Side-chain edits in a minibinder against an MmcB-related protein

The target is the DNA repair protein MmcB-related protein from Methylocystis bryophila.

Target sequence: MPAESFEALTLRPEQTRSVTKGTRILLRSLGHAVLSEFPLPNGRRADLAALGRDGSIRIVEVKSSLADFRADGKWRHYQPFCDRFYFAVPLALAESLLGGEIFPGEVGLIVADAYGAAVEREAPIQALAPAARRALLVRFGALAATRLHAALHPGEP

Starting binder sequence: MSRREKRRRLLRALIKIIEAMENGESPSPDDFDRLVELAEELGDPELVERLRRIKRNYAEYISRRGDEDLLDEIRRELFEIAVRLLRARAA

In silico complex, binder last:
Amino acid sequence: MPAESFEALTLRPEQTRSVTKGTRILLRSLGHAVLSEFPLPNGRRADLAALGRDGSIRIVEVKSSLADFRADGKWRHYQPFCDRFYFAVPLALAESLLGGEIFPGEVGLIVADAYGAAVEREAPIQALAPAARRALLVRFGALAATRLHAALHPGEP
Amino acid sequence: MSRREKRRRLLRALIKIIEAMENGESPSPDDFDRLVELAEELGDPELVERLRRIKRNYAEYISRRGDEDLLDEIRRELFEIAVRLLRARAA
């Protein structure tokens, strides 16, 4: 079994993992419950979904290169499922984006490394309709309980 | 050289150090000397004092070896300074 398939994937997404980790640390420090790889009703997965004590929902998508960011026409597919939407990027990418790139006004910006993050640009709020919020809260809770069960009872259905 | 350009130079030097540490590399004391020099050129006395303290803490970390709490504090402070400079550039 070639171990290189795991190591090659690890080496390529290392920046993504660092930014994701730092962003998760930030969101948890702010009191949010956080799930990674959160499936959305439209079939996409959010890199991070954060649930605030007030029922607020934040989605964060990690961008680790300028090319990755420029392929981004897809952020509009996430906005129906959160109150605030952010890109999370490493410091070097943030420096480049703020130095000359157009950044959409509807999206927040988080800057992260492997050890933490900061909100560079706060996302404007686009409050979820009550029915959408209720459905997303149920989805969040069900997924959280499923993952907790798997972690506490490995091998149990 | 404009104040904006001086901030950019300092920010890029910070990012280089932060990324090196993230990759498990050990910056040299010369890297911290460079940060202090750039802050002096920028003319920000509070930042100079903060970077001199970080330089001293890093020298202590190297000398004591393995004080992970001290290293974590250094990383956090460098990151905070970088974000501060990034925000100033955007304004």

All structures and binding effects here are model predictions, and experiments might show something different.

1. The binder edits R8L/L11F are disfavored by the calculation. Both new side chains in helix 1 lie against target E95, which L11 already touched and R8 only grazed. Meanwhile, binder I15 loses target A92, binder I18 loses target L91, and binder E22 comes near the like-charged target D113. These changes may explain the cost, and the starting design remains the reference.

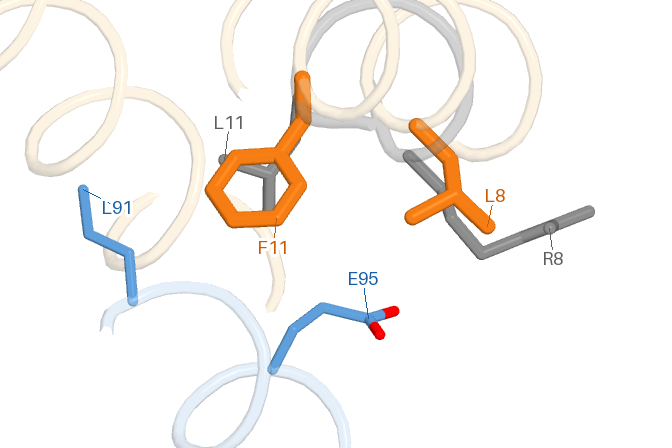
R8L and L11F near target L91 and E95, with old side chains in gray, new ones in orange and target residues in blue. Throughout, dashed lines are the polar contacts of just the one model drawn; the description keeps to bonds found in a majority of the models.

2. With L11F/L70I/A82G, the modelled interface improves, and this design becomes the reference. F11 now reaches target L91 as well as E95, while G82 largely gives up alanine's contact with L91. I70 makes no steady target contact. In helix 4, binder D72 meets target Y115 and binder R75 hydrogen-bonds to it. The I15 and I18 contacts lost in trial 1 disappear here too, so their loss need not be harmful. Removing the methyl group at 82 may make room for the phenylalanine ring, though no edit is isolated.

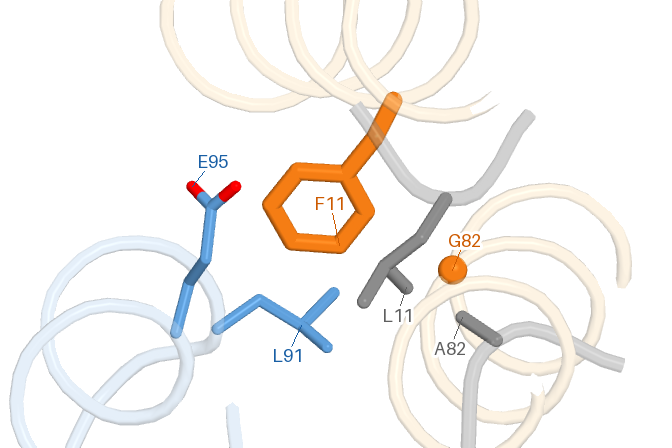
L11F and A82G beside target L91 and E95.

3. F11K/N23W/R87N ranks far lower and is discarded. K11 forms a salt bridge with target E95 but leaves L91, and binder R8 loses its own bridge to E95. N87 is short and neutral, and keeps neither arginine's salt bridge to target E120 nor its hydrogen bond to the target V119 backbone. Binder L86 also parts from target A94 and L98. The new contacts of W23 with target R12 and E14 apparently cannot offset these losses.

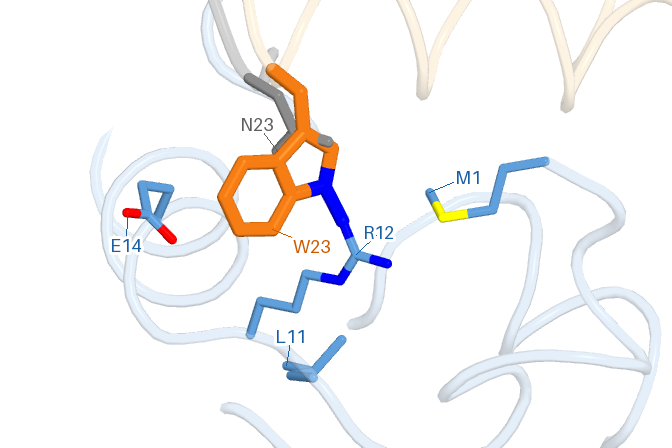
N23W with target M1, L11, R12 and E14.

4. V83I/R84Y is predicted to bind better and becomes the reference. Where valine touched only target A118, the larger isoleucine also reaches L91, V111 and E120. Neither residue at binder position 84 contacts the target steadily. Fuller packing on this largely nonpolar patch is a plausible explanation, but the two edits are not separated.

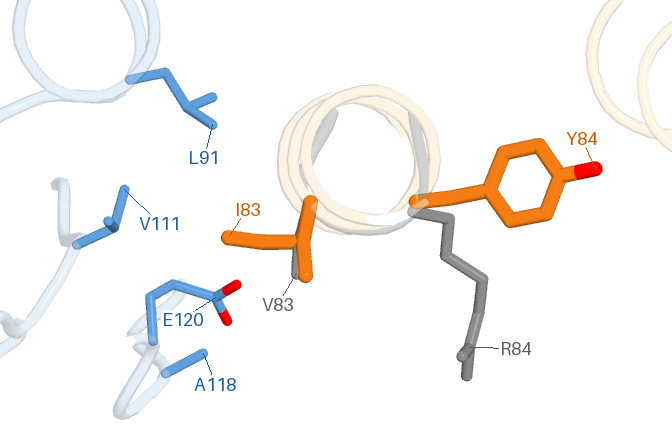
V83I and R84Y with target L91, V111, A118 and E120.

5. The modelled interface deteriorates sharply with R75L/F79W, and the reference stands. L75 still rests on target Y115 but cannot hydrogen-bond to it. W79 keeps most of phenylalanine's contacts, trades target A112 for Y115 and hydrogen-bonds to target D113. Binder I83, however, loses target A118, and binder E22 loses its hydrogen bond to target S18. The larger ring may disturb the fit of helix 4, although the leucine could share the blame.

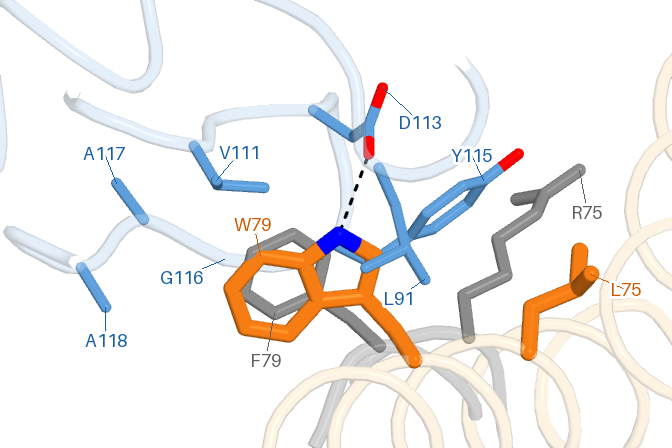
F79W and R75L among target L91, V111, D113 and Y115 to A118.

6. R12Y/E80N is favored by the calculation and is carried forward as the reference. Binder R12 has no steady partner in the preceding reference, whereas Y12 lies against target E95. Position 80 makes no steady contact before or after, and binder L86 picks up target E120. The tyrosine adds contact surface, but the contacts alone cannot assign the gain to either edit.

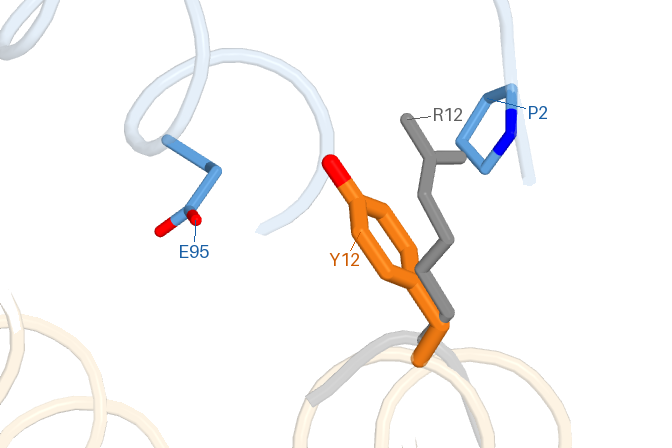
R12Y near target P2 and E95.

7. Y12H/R75D is predicted to bind much worse and is dropped. H12 replaces tyrosine's packing against target E95 with a hydrogen bond. D75 still touches target Y115 but loses the hydrogen bond that arginine made. Aspartate is short and brings a negative charge to a part of the target that includes D113, which may explain the penalty.

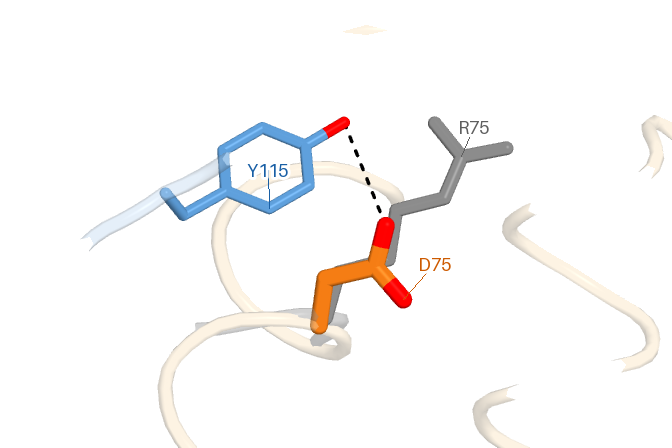
R75D beside target Y115.

8. Y12M/I15V leaves the ranking about the same, so the reference is retained. M12 makes no steady target contact, and V15 shifts from target L91 to A92. Binder L86 gains target L91 while releasing L98 and E120. The tyrosine contact with E95 therefore seems dispensable, and the packing around L91 appears able to rearrange.

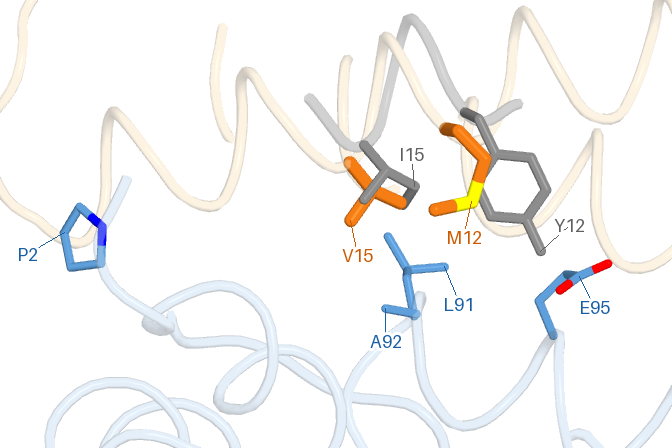
I15V and Y12M with target P2, L91, A92 and E95.

9. Y12L/E22S/R75Q is computed to be roughly neutral and is not adopted. L12 loses target E95, and position 22 only brushes the target as either glutamate or serine. Q75 preserves both the packing and the hydrogen bond with target Y115. Set beside the leucine and aspartate variants, this suggests that a long polar side chain suffices at 75, even without a positive charge.

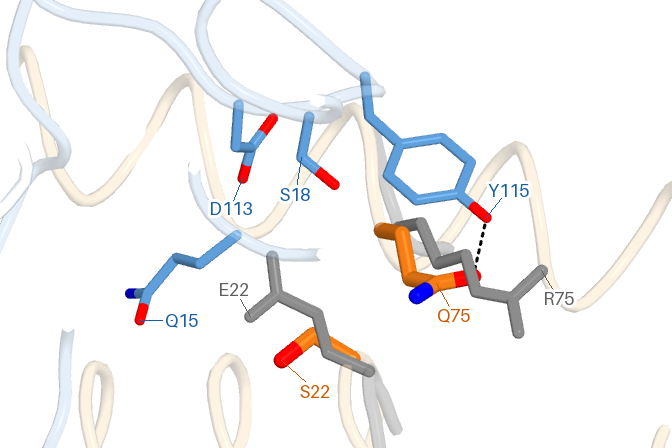
E22S and R75Q with target Q15, S18, D113 and Y115.

10. E22Y/F79R is strongly disfavored, leaving the reference in place. Y22 gains extensive contact, hydrogen-bonding to target S18 and to the backbone of target E14 and Q15. R79 forms a salt bridge with target D113 but abandons L91, V111, A112 and A117, while binder I83 loses target A118 and E120. The added polar bonds seem a poor exchange for an aromatic ring covering nonpolar surface.

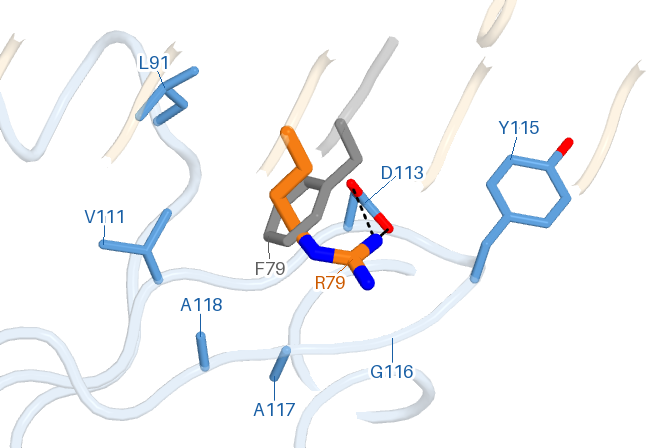
F79R among target L91, V111, D113 and Y115 to A118.

11. S63A/I83V ranks about level with the reference, which is kept. Position 63, in helix 3, has no steady target contact either way. V83 falls back to touching only target A118, and binder R89 gains a hydrogen bond to the target L98 backbone. Reversing the isoleucine edit costs nothing evident here, which weakens the packing explanation for trial 4.

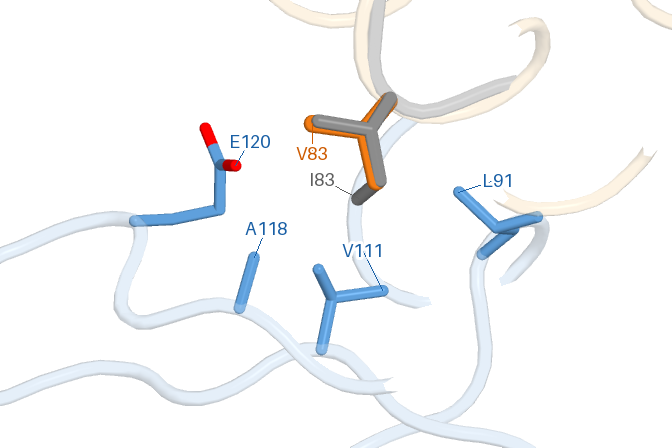
I83V with target L91, V111, A118 and E120.

12. R7Q/R89E is computed to be unfavorable and is set aside. Both binder arginines form salt bridges with target E95 in the reference, and both bridges disappear. Q7 has no steady partner, while E89 loses contact with target L98 and places a negative charge near E95. Lost attraction and added repulsion probably account for the decline.

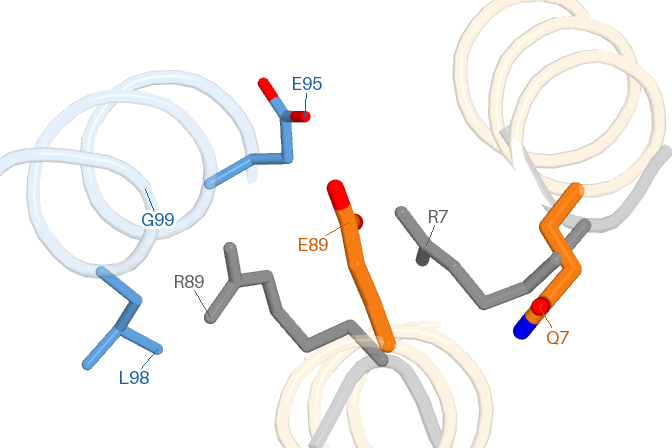
R89E and R7Q near target E95, L98 and G99.

13. R8Y/F79L ranks much lower, and neither edit is kept. Y8 gives up a salt bridge and only skims target E95. L79 retains target L91, D113 and A117 but no longer covers V111, A112 or G116. Binder R75 loses its hydrogen bond to target Y115, and binder I83 loses target A118, as it did with tryptophan and arginine at 79. Leucine is hydrophobic too, so phenylalanine's size and flat shape may matter, though R8Y could contribute.

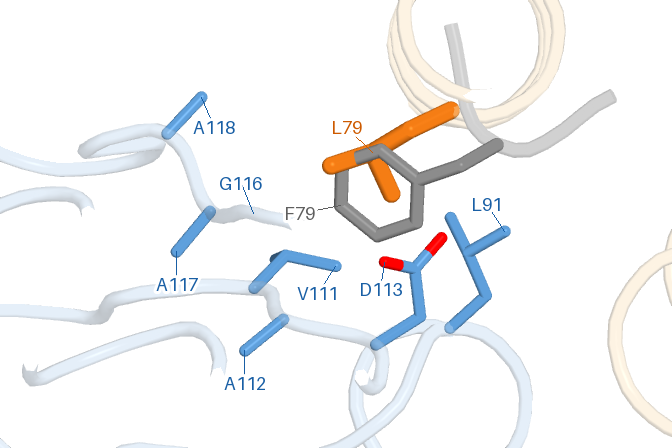
F79L among target L91, V111 to D113 and G116 to A118.

14. F11V/G82F is predicted to bind worse, and the reference is unchanged. V11 touches target E95 but not L91, which F82 now contacts. The contacts gained in trial 2 vanish: binder D72 and R75 lose their packing and hydrogen bond, respectively, with target Y115, and binder F79 leaves target G116. A bulky ring at 82 may keep helix 4 from settling into its previous position.

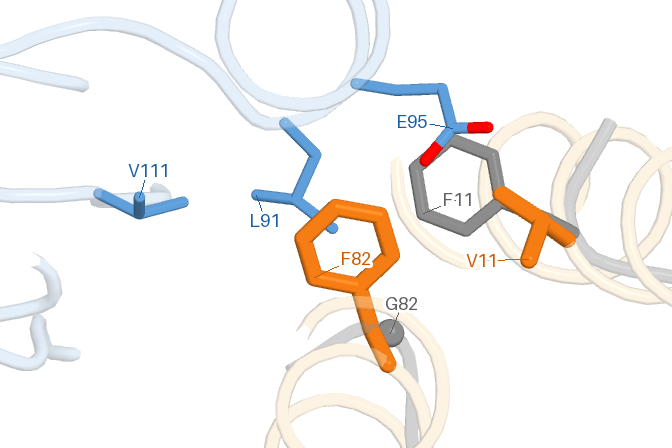
F11V and G82F with target L91, E95 and V111.

15. With R7Y/D72V, the modelled interface is essentially as good as before, and the reference stays. Y7 loses the salt bridge to target E95, while V72 lies on target Y115 as aspartate did. Binder R75 exchanges its hydrogen bond to Y115 for a salt bridge with target D113, so its polar partner can apparently vary. Since R7 can be spared here, R89E is the likelier cause of the decline in trial 12.

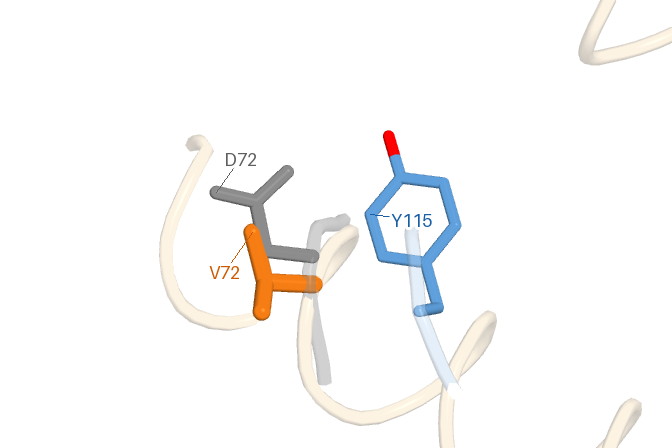
D72V beside target Y115.

16. Y12F/R75Y/L86G is heavily disfavored and is not carried forward. The model finds no reliable placement for this binder, so new contacts cannot be read. In the reference, Y12 touches target E95, R75 hydrogen-bonds to target Y115, and L86 spans target A94, E95, L98 and E120. Glycine removes that broad contact and tends to destabilize helices, making it a plausible cause, although tyrosine at 75 may also fit poorly.

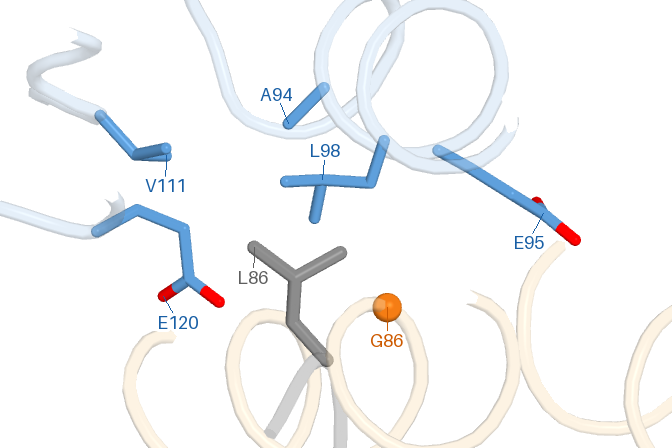
L86G with target A94, E95, L98, V111 and E120.

17. F11V/I18M makes little difference to the ranking and is not adopted. V11 again loses target L91, but M18 contacts it where isoleucine scarcely did. Binder Y12 and I15 gain target F6, and binder F79 loses L91. Methionine may compensate for the missing ring. That valine is tolerated here also points toward G82F as the problem in trial 14.

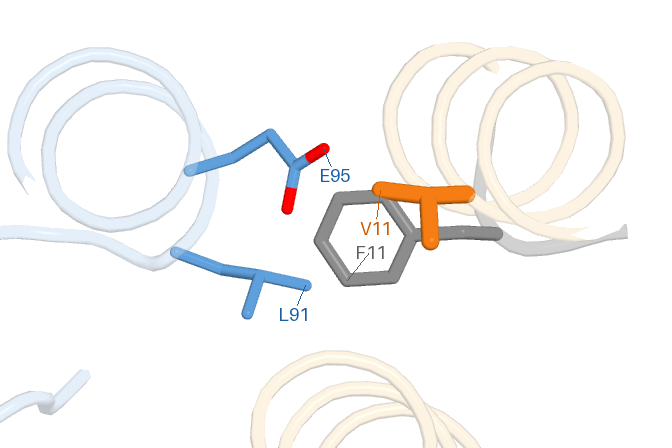
F11V beside target L91 and E95.

The best design overall is the reference from trial 6, carrying L11F/R12Y/L70I/E80N/A82G/V83I/R84Y. It ranks far higher than the start, and its interface is predicted with confidence.

Final binder sequence: MSRREKRRRLFYALIKIIEAMENGESPSPDDFDRLVELAEELGDPELVERLRRIKRNYAEYISRRGDEDILDEIRRELFNIGIYLLRARAA

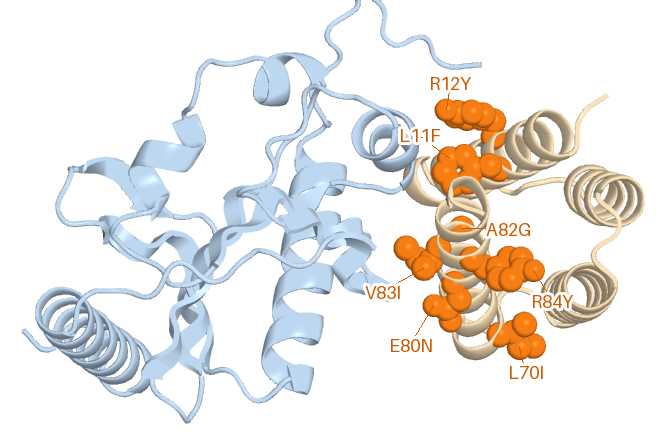
The final complex, with the target in pale blue, the binder in pale orange and side chains that differ from the start as orange spheres.

The predictions favor a binder whose helix 4 covers the target surface formed by L91 and the strand residues V111 to E120. Phenylalanine at binder position 79 has the strongest support, since every design replacing it ranks far lower, though always with another edit alongside. Around it, the calculation favors a small residue at 82, isoleucine or valine at 83, and leucine at 86 against target A94 and L98. Position 75 suits a long polar side chain, arginine or glutamine, near target Y115.

The acidic target residues E95 and E120 appear best met by positive charge, notably binder R89 and R87, with R8 also pairing with E95. In helix 1, the predictions favor nonpolar contact with target L91, from F11 or perhaps M18, while positions 7, 12 and 22 tolerate several side chains. They argue against negative charge at 75 or 89, bulk at 82 and glycine at 86, and against giving up nonpolar packing at 11 or 79 to gain a salt bridge.